# Tuning a helical minibinder against a c-type cytochrome

An isoleucine sits between two cysteines in the motif that c-type cytochromes typically use to attach their heme. It belongs to the site studied here, a patch of short helices and glycine-rich loops on a c-type cytochrome from *Alloalcanivorax marinus*. Every structure and binding outcome below is a computed prediction, with no affinity experiment behind it.

The target: MARALPDTLPALTADADTLDRGRDLYNDNCGICHGFSALGGGVVPDLRYLDEQGHQAFPAIVAGLYADKGMPSFAGDLSLEQVKAIHKYLIKRTGDLRRELQSAP

The 76-residue starting binder: SKEKERLIKKADEIFEAEMEFFKIIVKTYKEIFDKKIKENGLSGELKREIKRYERASKKLLRIIERNHKDMMKAIQ

A model of the two together, with the target as the first chain:
């Protein structure tokens, strides 16, 4: 059962190459916990349901904001540009889910 | 110093939280894979899923361990 998605999403300004890189980076670094291909079903929250605060804090979260909660810092492993690509991919996936839910019976 | 001791304790607490979570990940995927094997056998697709998990879990563990080592080095 789908949960309610946020009413608004950050604007998505990314070309296909950026989205492809974001997908690959997400699957290589985030998917083991958050669900591969951002489809949910992982051990921790489905990132397609990020709220406005989560989107605003996304770079800080990836850099270790919640390290003491068990989400390690990726600051030594991902550049800011790579984090932006991951973030854009997640925004796309939330939009895909929203469209899927709007067309489902 | 007292500040250095506090920083070391904090770095160890972070490492312990991340390792505790990593252990939960390992346990969860073991249960998922065991169930799929029981229900459908060890298919080629399932073998690929297991290999993907193994690569990702090794990377995650390296990150956790390297982050702790780097924090301890910066404190020293």
């Amino acid at each position: 059962m789908a949960r309610a998605l946020p009413d608004t999403l950050p604007a998505l300004t990314a070309d296909a190459d950026t989205l492809d890189r974001g997908r690959d980076l997400y699957n290589d670094n985030c998917g083991i916990c958050h669900g591969f291909s951002a489809l949910g079903g992982g051990v921790v929250p489905d990132l397609r349901y990020l709220d406005e605060q989560g989107h605003q804090a996304f770079p800080a979260i990836v850099a270790g904001l919640y390290a003491d909660k068990g989400m390690p810092s990726f600051a030594g492993d991902l550049s800011l540009e790579q984090v932006k690509a991951i973030h854009k991919y997640l925004i796309k996936r939330t939009g895909d889910l929203r469209r899927e839910l709007q067309s489902a019976p | 110093s007292k500040e250095k001791e506090r920083l070391i304790k904090k770095a160890d607490e972070i490492f312990e939280a991340e390792m505790e979570f990593f252990k939960i990940i390992v346990k969860t995927y073991k249960e998922i894979f065991d169930k799929k094997i029981k229900e459908n056998g060890l298919s080629g697709e399932l073998k690929r899923e297991i290999k993907r998990y193994e690569r990702a879990s090794k990377k995650l563990l390296r990150i956790i361990e390297r982050n702790h080592k780097d924090m301890m080095k910066a404190i020293q």

The binder meets the site with two helices. Helix 1 runs from the target's D68, past P72 and V43, to that isoleucine, I32. Helix 2 returns from the target's F36 and I32 toward S73 and D77. Each candidate changes one or two binder residues in the working design, the best version so far, and is compared with it.

## 1. Y29W

Does Y29W leave the binder's affinity intact? Y29, on helix 1, hydrogen-bonds to the backbone of the target's I32 and packs against I32 and F36.

Yes, predicted affinity holds, and the starting binder remains the working design. Tryptophan keeps the hydrogen bond and the F36 contact, though not the I32 packing. Either aromatic donor seems to serve.

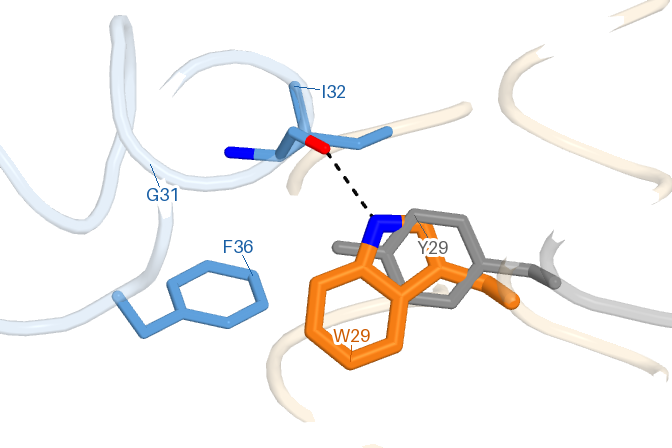
Y29W beside the target's G31, I32 and F36, with the old side chain gray, the new one orange and target residues blue. Here and below, any dashes link polar atoms that lie close in one sampled model; the text counts only contacts that most of the models share.

## 2. A56E and K59Y

Do A56E and K59Y make the binder hold more tightly or more loosely? On helix 2, A56 rests on the target's I32 and K59 hydrogen-bonds to its N29.

Far more loosely, the prediction says, and no reliable bound arrangement emerges. Adding an acid and removing a base near the target's D28 and D77 may cause repulsion, and both new side chains are bulkier.

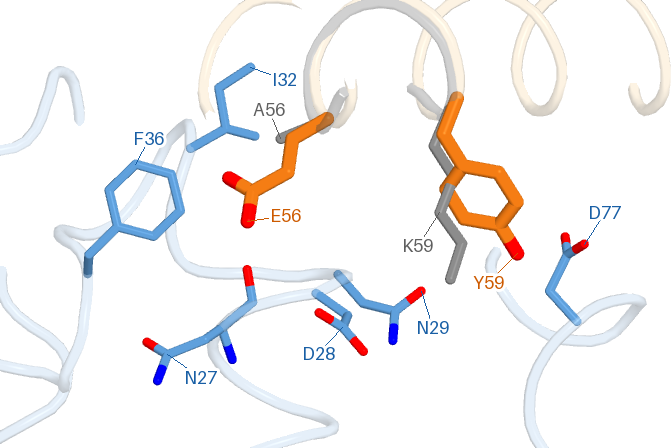
A56E and K59Y laid onto the earlier design's pose, near the target's D28, N29, I32 and D77.

## 3. E18Q and Y29W

If we introduce E18Q with Y29W, should we expect improvement? E18, on helix 1, lies against the target's G70 and P72, while Y29 meets its I32 and F36.

Yes, improvement is expected, and both changes enter the working design. Q18 adds a hydrogen bond to the backbone of the target's A67, and the binder's I63 and N67 settle against P72. Since Y29W alone was neutral, E18Q probably drives the gain, perhaps by removing negative charge near the target's D68.

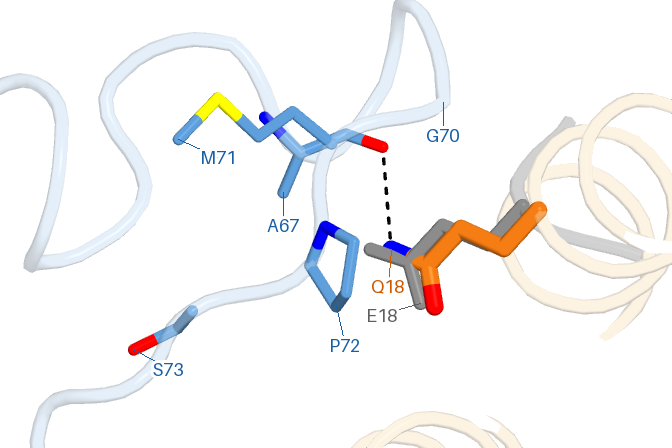
E18Q with the target's A67, G70 and P72.

## 4. Q18E and N67M

Would Q18E and N67M strengthen the grip? Q18 bonds to the target's A67 backbone. The binder's N67, on helix 2, touches the target's P72 and S73 and hydrogen-bonds to the S73 backbone.

No, the predicted grip is much weaker, with no dependable placement on the target. Candidate 1 docked with E18, so suspicion also falls on methionine, which cannot replace asparagine's hydrogen bond.

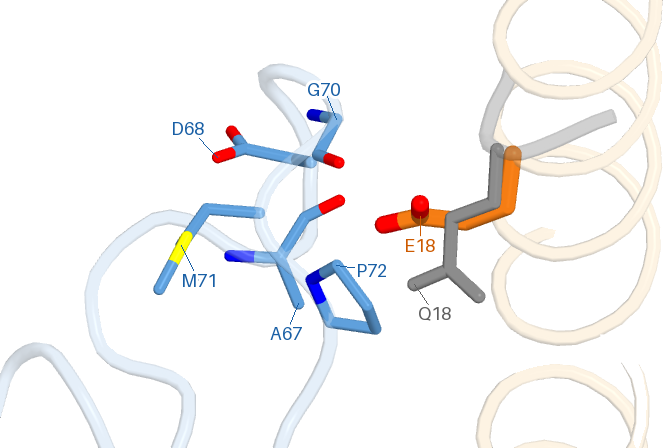
Q18E near the target's A67, D68, G70 and P72.

## 5. R66K

Following R66K, how does the binder compare with the working design? R66, on helix 2, forms a salt bridge with the target's D77.

It is predicted to bind comparably, and arginine stays. Lysine loses the bridge and only grazes the target's G76, suggesting that this particular pairing is dispensable, at least while the positive charge remains.

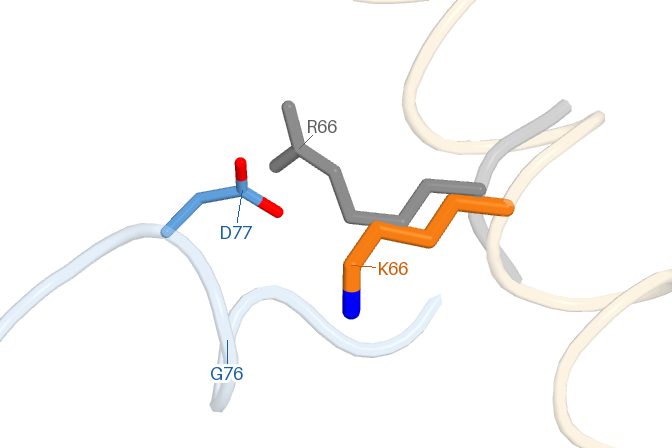
R66K beside the target's G76 and D77.

## 6. R66H and N67K

How do R66H and N67K alter recognition? R66 pairs with the target's D77, and N67 bonds to its S73 backbone.

Predicted recognition worsens, and the binder's position becomes uncertain. Histidine is shorter than arginine and mostly uncharged, while lysine may be too long to reproduce asparagine's bond. Either could be responsible.

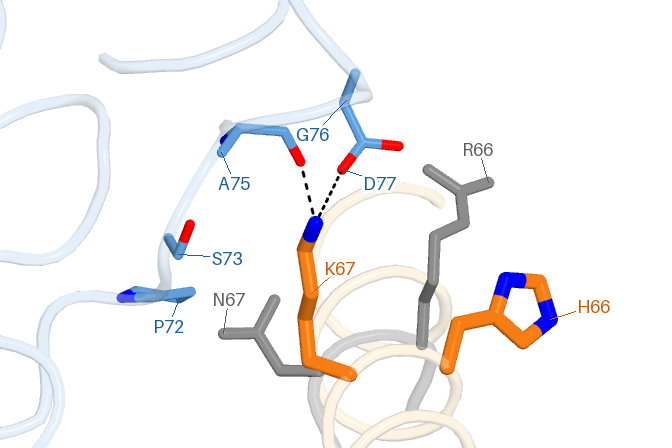
R66H and N67K near the target's P72, S73 and D77.

## 7. Q18T

Does affinity survive Q18T? Q18 hydrogen-bonds to the target's A67 backbone and leans on G70 and P72.

Yes, computed affinity is about the same, and glutamine stays. Threonine keeps the packing without the hydrogen bond. The binder's K10 regains a salt bridge to the target's D68, while helix 2 loses some contact with P72 and S73. Being neutral and polar may matter more here than the bond itself.

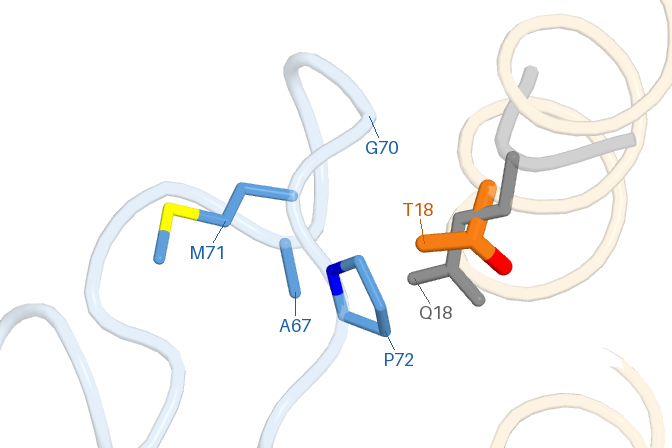
Q18T with the target's A67, G70 and P72.

## 8. Q18Y and N67L

Is binding tighter or looser with Q18Y and N67L? These binder amides flank the target's P72, bonding to the backbone at A67 and S73 respectively.

Much looser, by prediction, with no convincing docked structure. Tyrosine may crowd the target's loop, and leucine resembles asparagine in size but has no side-chain hydrogen bond to offer.

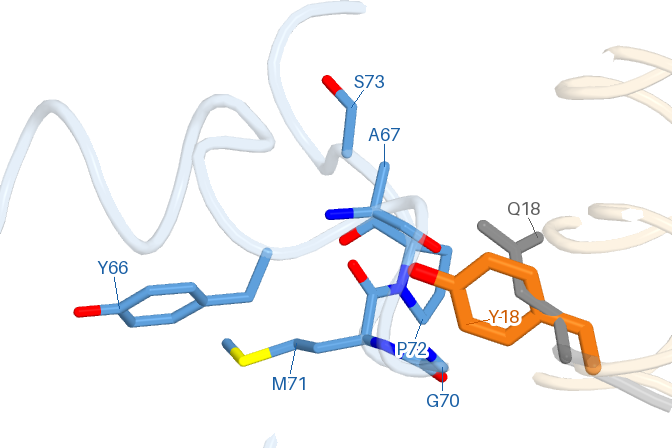
Q18Y laid onto the earlier design's pose, near the target's A67, G70 and P72.

## 9. I63L and R66K

Should we expect I63L with R66K to improve the binder? On helix 2, I63 packs against the target's P72, F74 and D77, and R66 pairs with D77.

No, expect no meaningful change, so neither is kept. Leucine touches the same residues, and this time lysine does reach D77. Both positions appear to tolerate close chemical relatives.

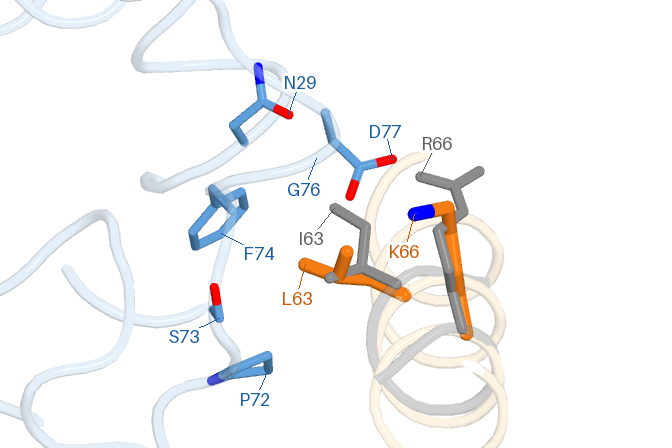
I63L and R66K with the target's P72, F74 and D77.

## 10. I14T and I25S

Would I14T and I25S tighten the binder's hold? On helix 1, I14 contacts the target's A67 and D68, and I25 covers its I32, C33 and V43.

Yes, modelled binding strengthens, and both changes join the working design. T14 keeps the old contacts, while S25 gives up V43. The binder's W29 now reaches the target's I32, and L60 reaches F74. Smaller side chains may let the helices seat better, though the two contributions cannot be separated.

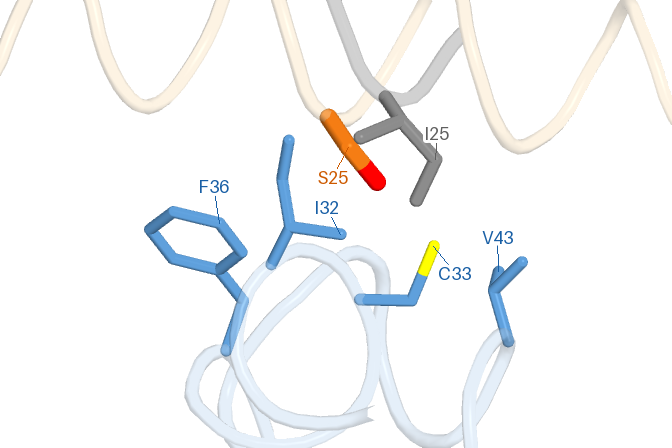
I25S with the target's I32, C33 and V43.

## 11. Q18Y and N67L on the updated design

With T14 and S25 in place, how does Q18Y plus N67L compare? Q18 and N67 still bond to the target's backbone on either side of P72.

It is predicted to bind far worse, again without a trustworthy pose. Trimming helix 1 apparently does nothing to compensate for replacing these amides.

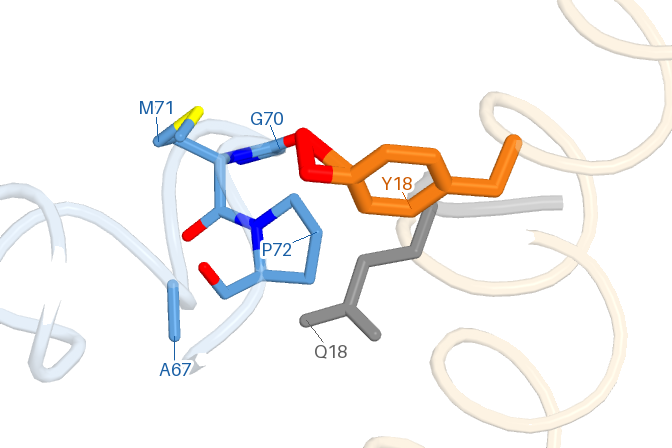
Q18Y near the target's A67, G70 and P72.

## 12. L60W

What does L60W do to recognition? L60, on helix 2, sits against the target's I32 and F74.

Recognition worsens sharply in the model. Tryptophan additionally reaches the target's C33 and P72, but the binder's S25 loses C33, and N67 loses its packing on P72 and S73. The large ring probably props the binder away from its other contacts.

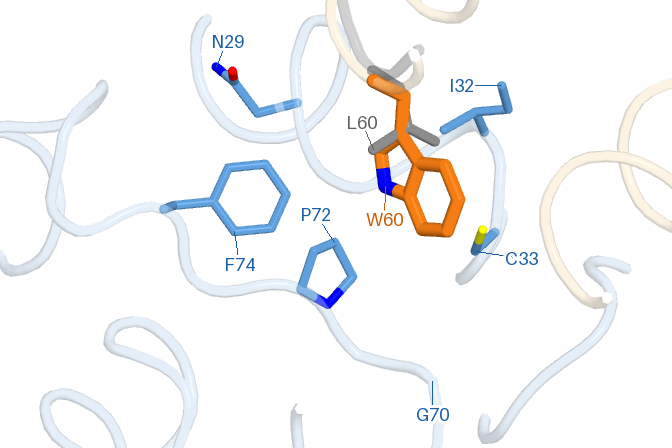
L60W among the target's I32, C33, P72 and F74.

## 13. Q18L and A56N

Do Q18L and A56N preserve affinity? Q18 meets the target's A67, G70 and P72, and A56 now rests against its D28.

No, predicted affinity drops. N56 gains a hydrogen bond to D28, but L18 touches only G70. Helix 1 shifts, with T14 moving from the target's A67 and D68 to K69. Leucine may suit the polar backbone poorly, although the larger residue at 56 could also be responsible.

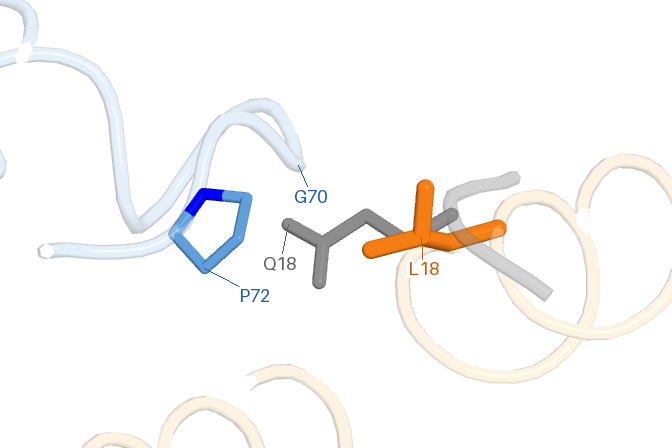
Q18L near the target's G70 and P72, with the old binder laid onto the new pose.

## 14. T28K

Does T28K give a tighter or a looser binder? T28, on helix 1, only brushes the target's L39.

Tighter, according to the prediction, and K28 joins the working design. Lysine hydrogen-bonds to the backbone of the target's G41 and G42 and lies along V43, which the binder's I24 now also touches in place of F21. Glycines leave their backbone accessible, and lysine's length likely lets it reach carbonyls that threonine cannot.

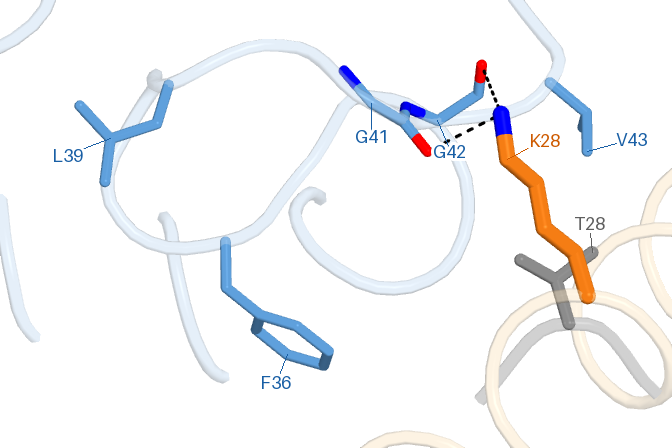
T28K with the target's L39, G41, G42 and V43.

## 15. S57N and R66G

If we make S57N and R66G, should the binder improve? On helix 2, S57 has marginal contact with the target's I32, and R66 pairs with its D77.

No, expect a decline. N57 packs against I32, but G66 makes no lasting contact, and neighboring N67 loses its packing on the target's P72 and S73. Glycine removes the charge and may loosen the helix, plausibly outweighing the added contact.

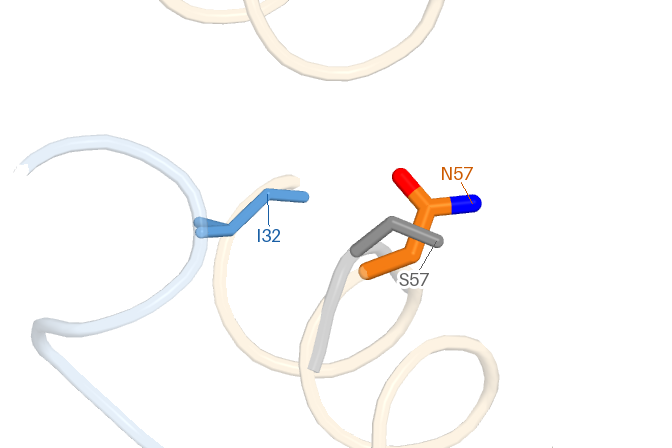
S57N beside the target's I32.

## 16. K10E and S25I

Would K10E and S25I strengthen the grip? On helix 1, K10 forms a salt bridge with the target's D68, and S25 nestles against its I32 and C33.

No, the computed grip weakens greatly. E10 loses the bridge and may repel D68. I25 touches the same residues as serine, but K28 loses its bonds to the target's glycine loop, perhaps because the extra bulk displaces the helix.

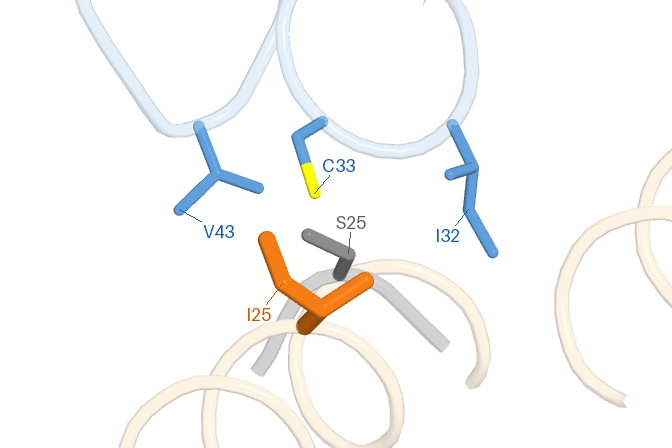
S25I with the target's I32, C33 and V43.

## 17. Y53F and K59R

After Y53F and K59R, how does binding compare? On helix 2, Y53 packs against the target's I32 and F36, and K59 hydrogen-bonds to its N29.

It is predicted to be better, and both changes are carried forward. F53 preserves the aromatic contacts. R59 keeps the N29 bond, packs along D28 and N29, and bonds to the D77 backbone. Arginine's broad, hydrogen-donating tip is a plausible explanation, but neither change is tested alone.

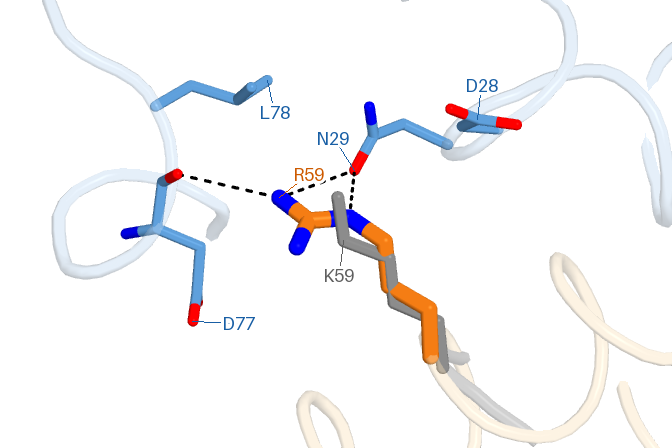
K59R with the target's D28, N29 and D77.

## 18. S25V and L60A

How do S25V and L60A affect recognition? S25 touches the target's I32 and C33, and L60 its I32 and F74.

Modelled recognition becomes far worse. Alanine scarcely reaches I32 and loses F74, probably leaving a gap. Valine keeps serine's contacts, but K28 again loses its glycine-loop bonds, echoing the candidate with I25.

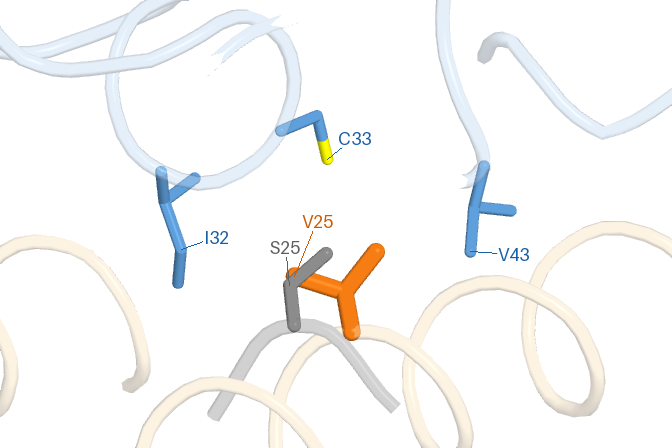
S25V with the target's I32, C33 and V43.

## What this target wants

The best design overall is candidate 17, carrying I14T, E18Q, I25S, T28K, Y29W, Y53F and K59R. It has a confidently modelled interface and is predicted to bind far better than the starting binder.

Its sequence: SKEKERLIKKADETFEAQMEFFKISVKKWKEIFDKKIKENGLSGELKREIKRFERASKRLLRIIERNHKDMMKAIQ

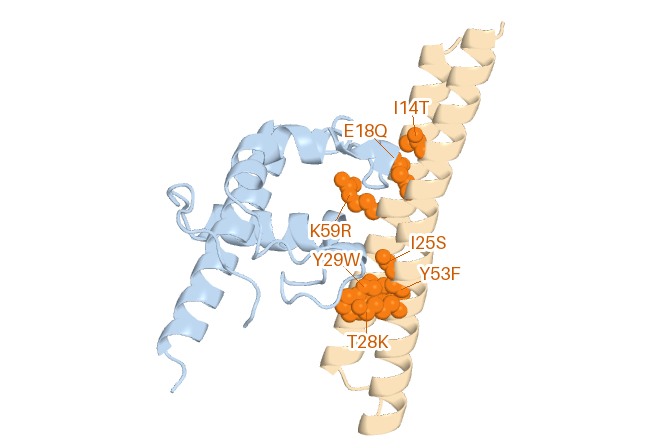
The final complex, with the target pale blue, the binder pale orange and side chains that differ from the start as orange spheres.

Around the target's I32, F36 and F74, the predictions favor closely fitted packing: aromatics at binder positions 29 and 53, alanine at 56, leucine at 60, and isoleucine or leucine at 63. They also favor a small serine at 25, where designs that return to bulkier residues lose the bonds made by K28.

Exposed target backbone calls for well-placed donors: lysine at binder position 28 for G41 and G42, and asparagine at 67 for S73. Position 18 does best with neutral, polar glutamine or threonine. Near the target's acidic D28, D68 and D77, the predictions favor positive charge, with lysine at 10, arginine at 59, and arginine or lysine at 66.

They disfavor tryptophan at 60, the clearest single-change penalty. Evidence from paired changes also argues against acids at 10, 18 or 56, large hydrophobic residues at 18, alanine at 60, glycine at 66, and replacing the binder's N67.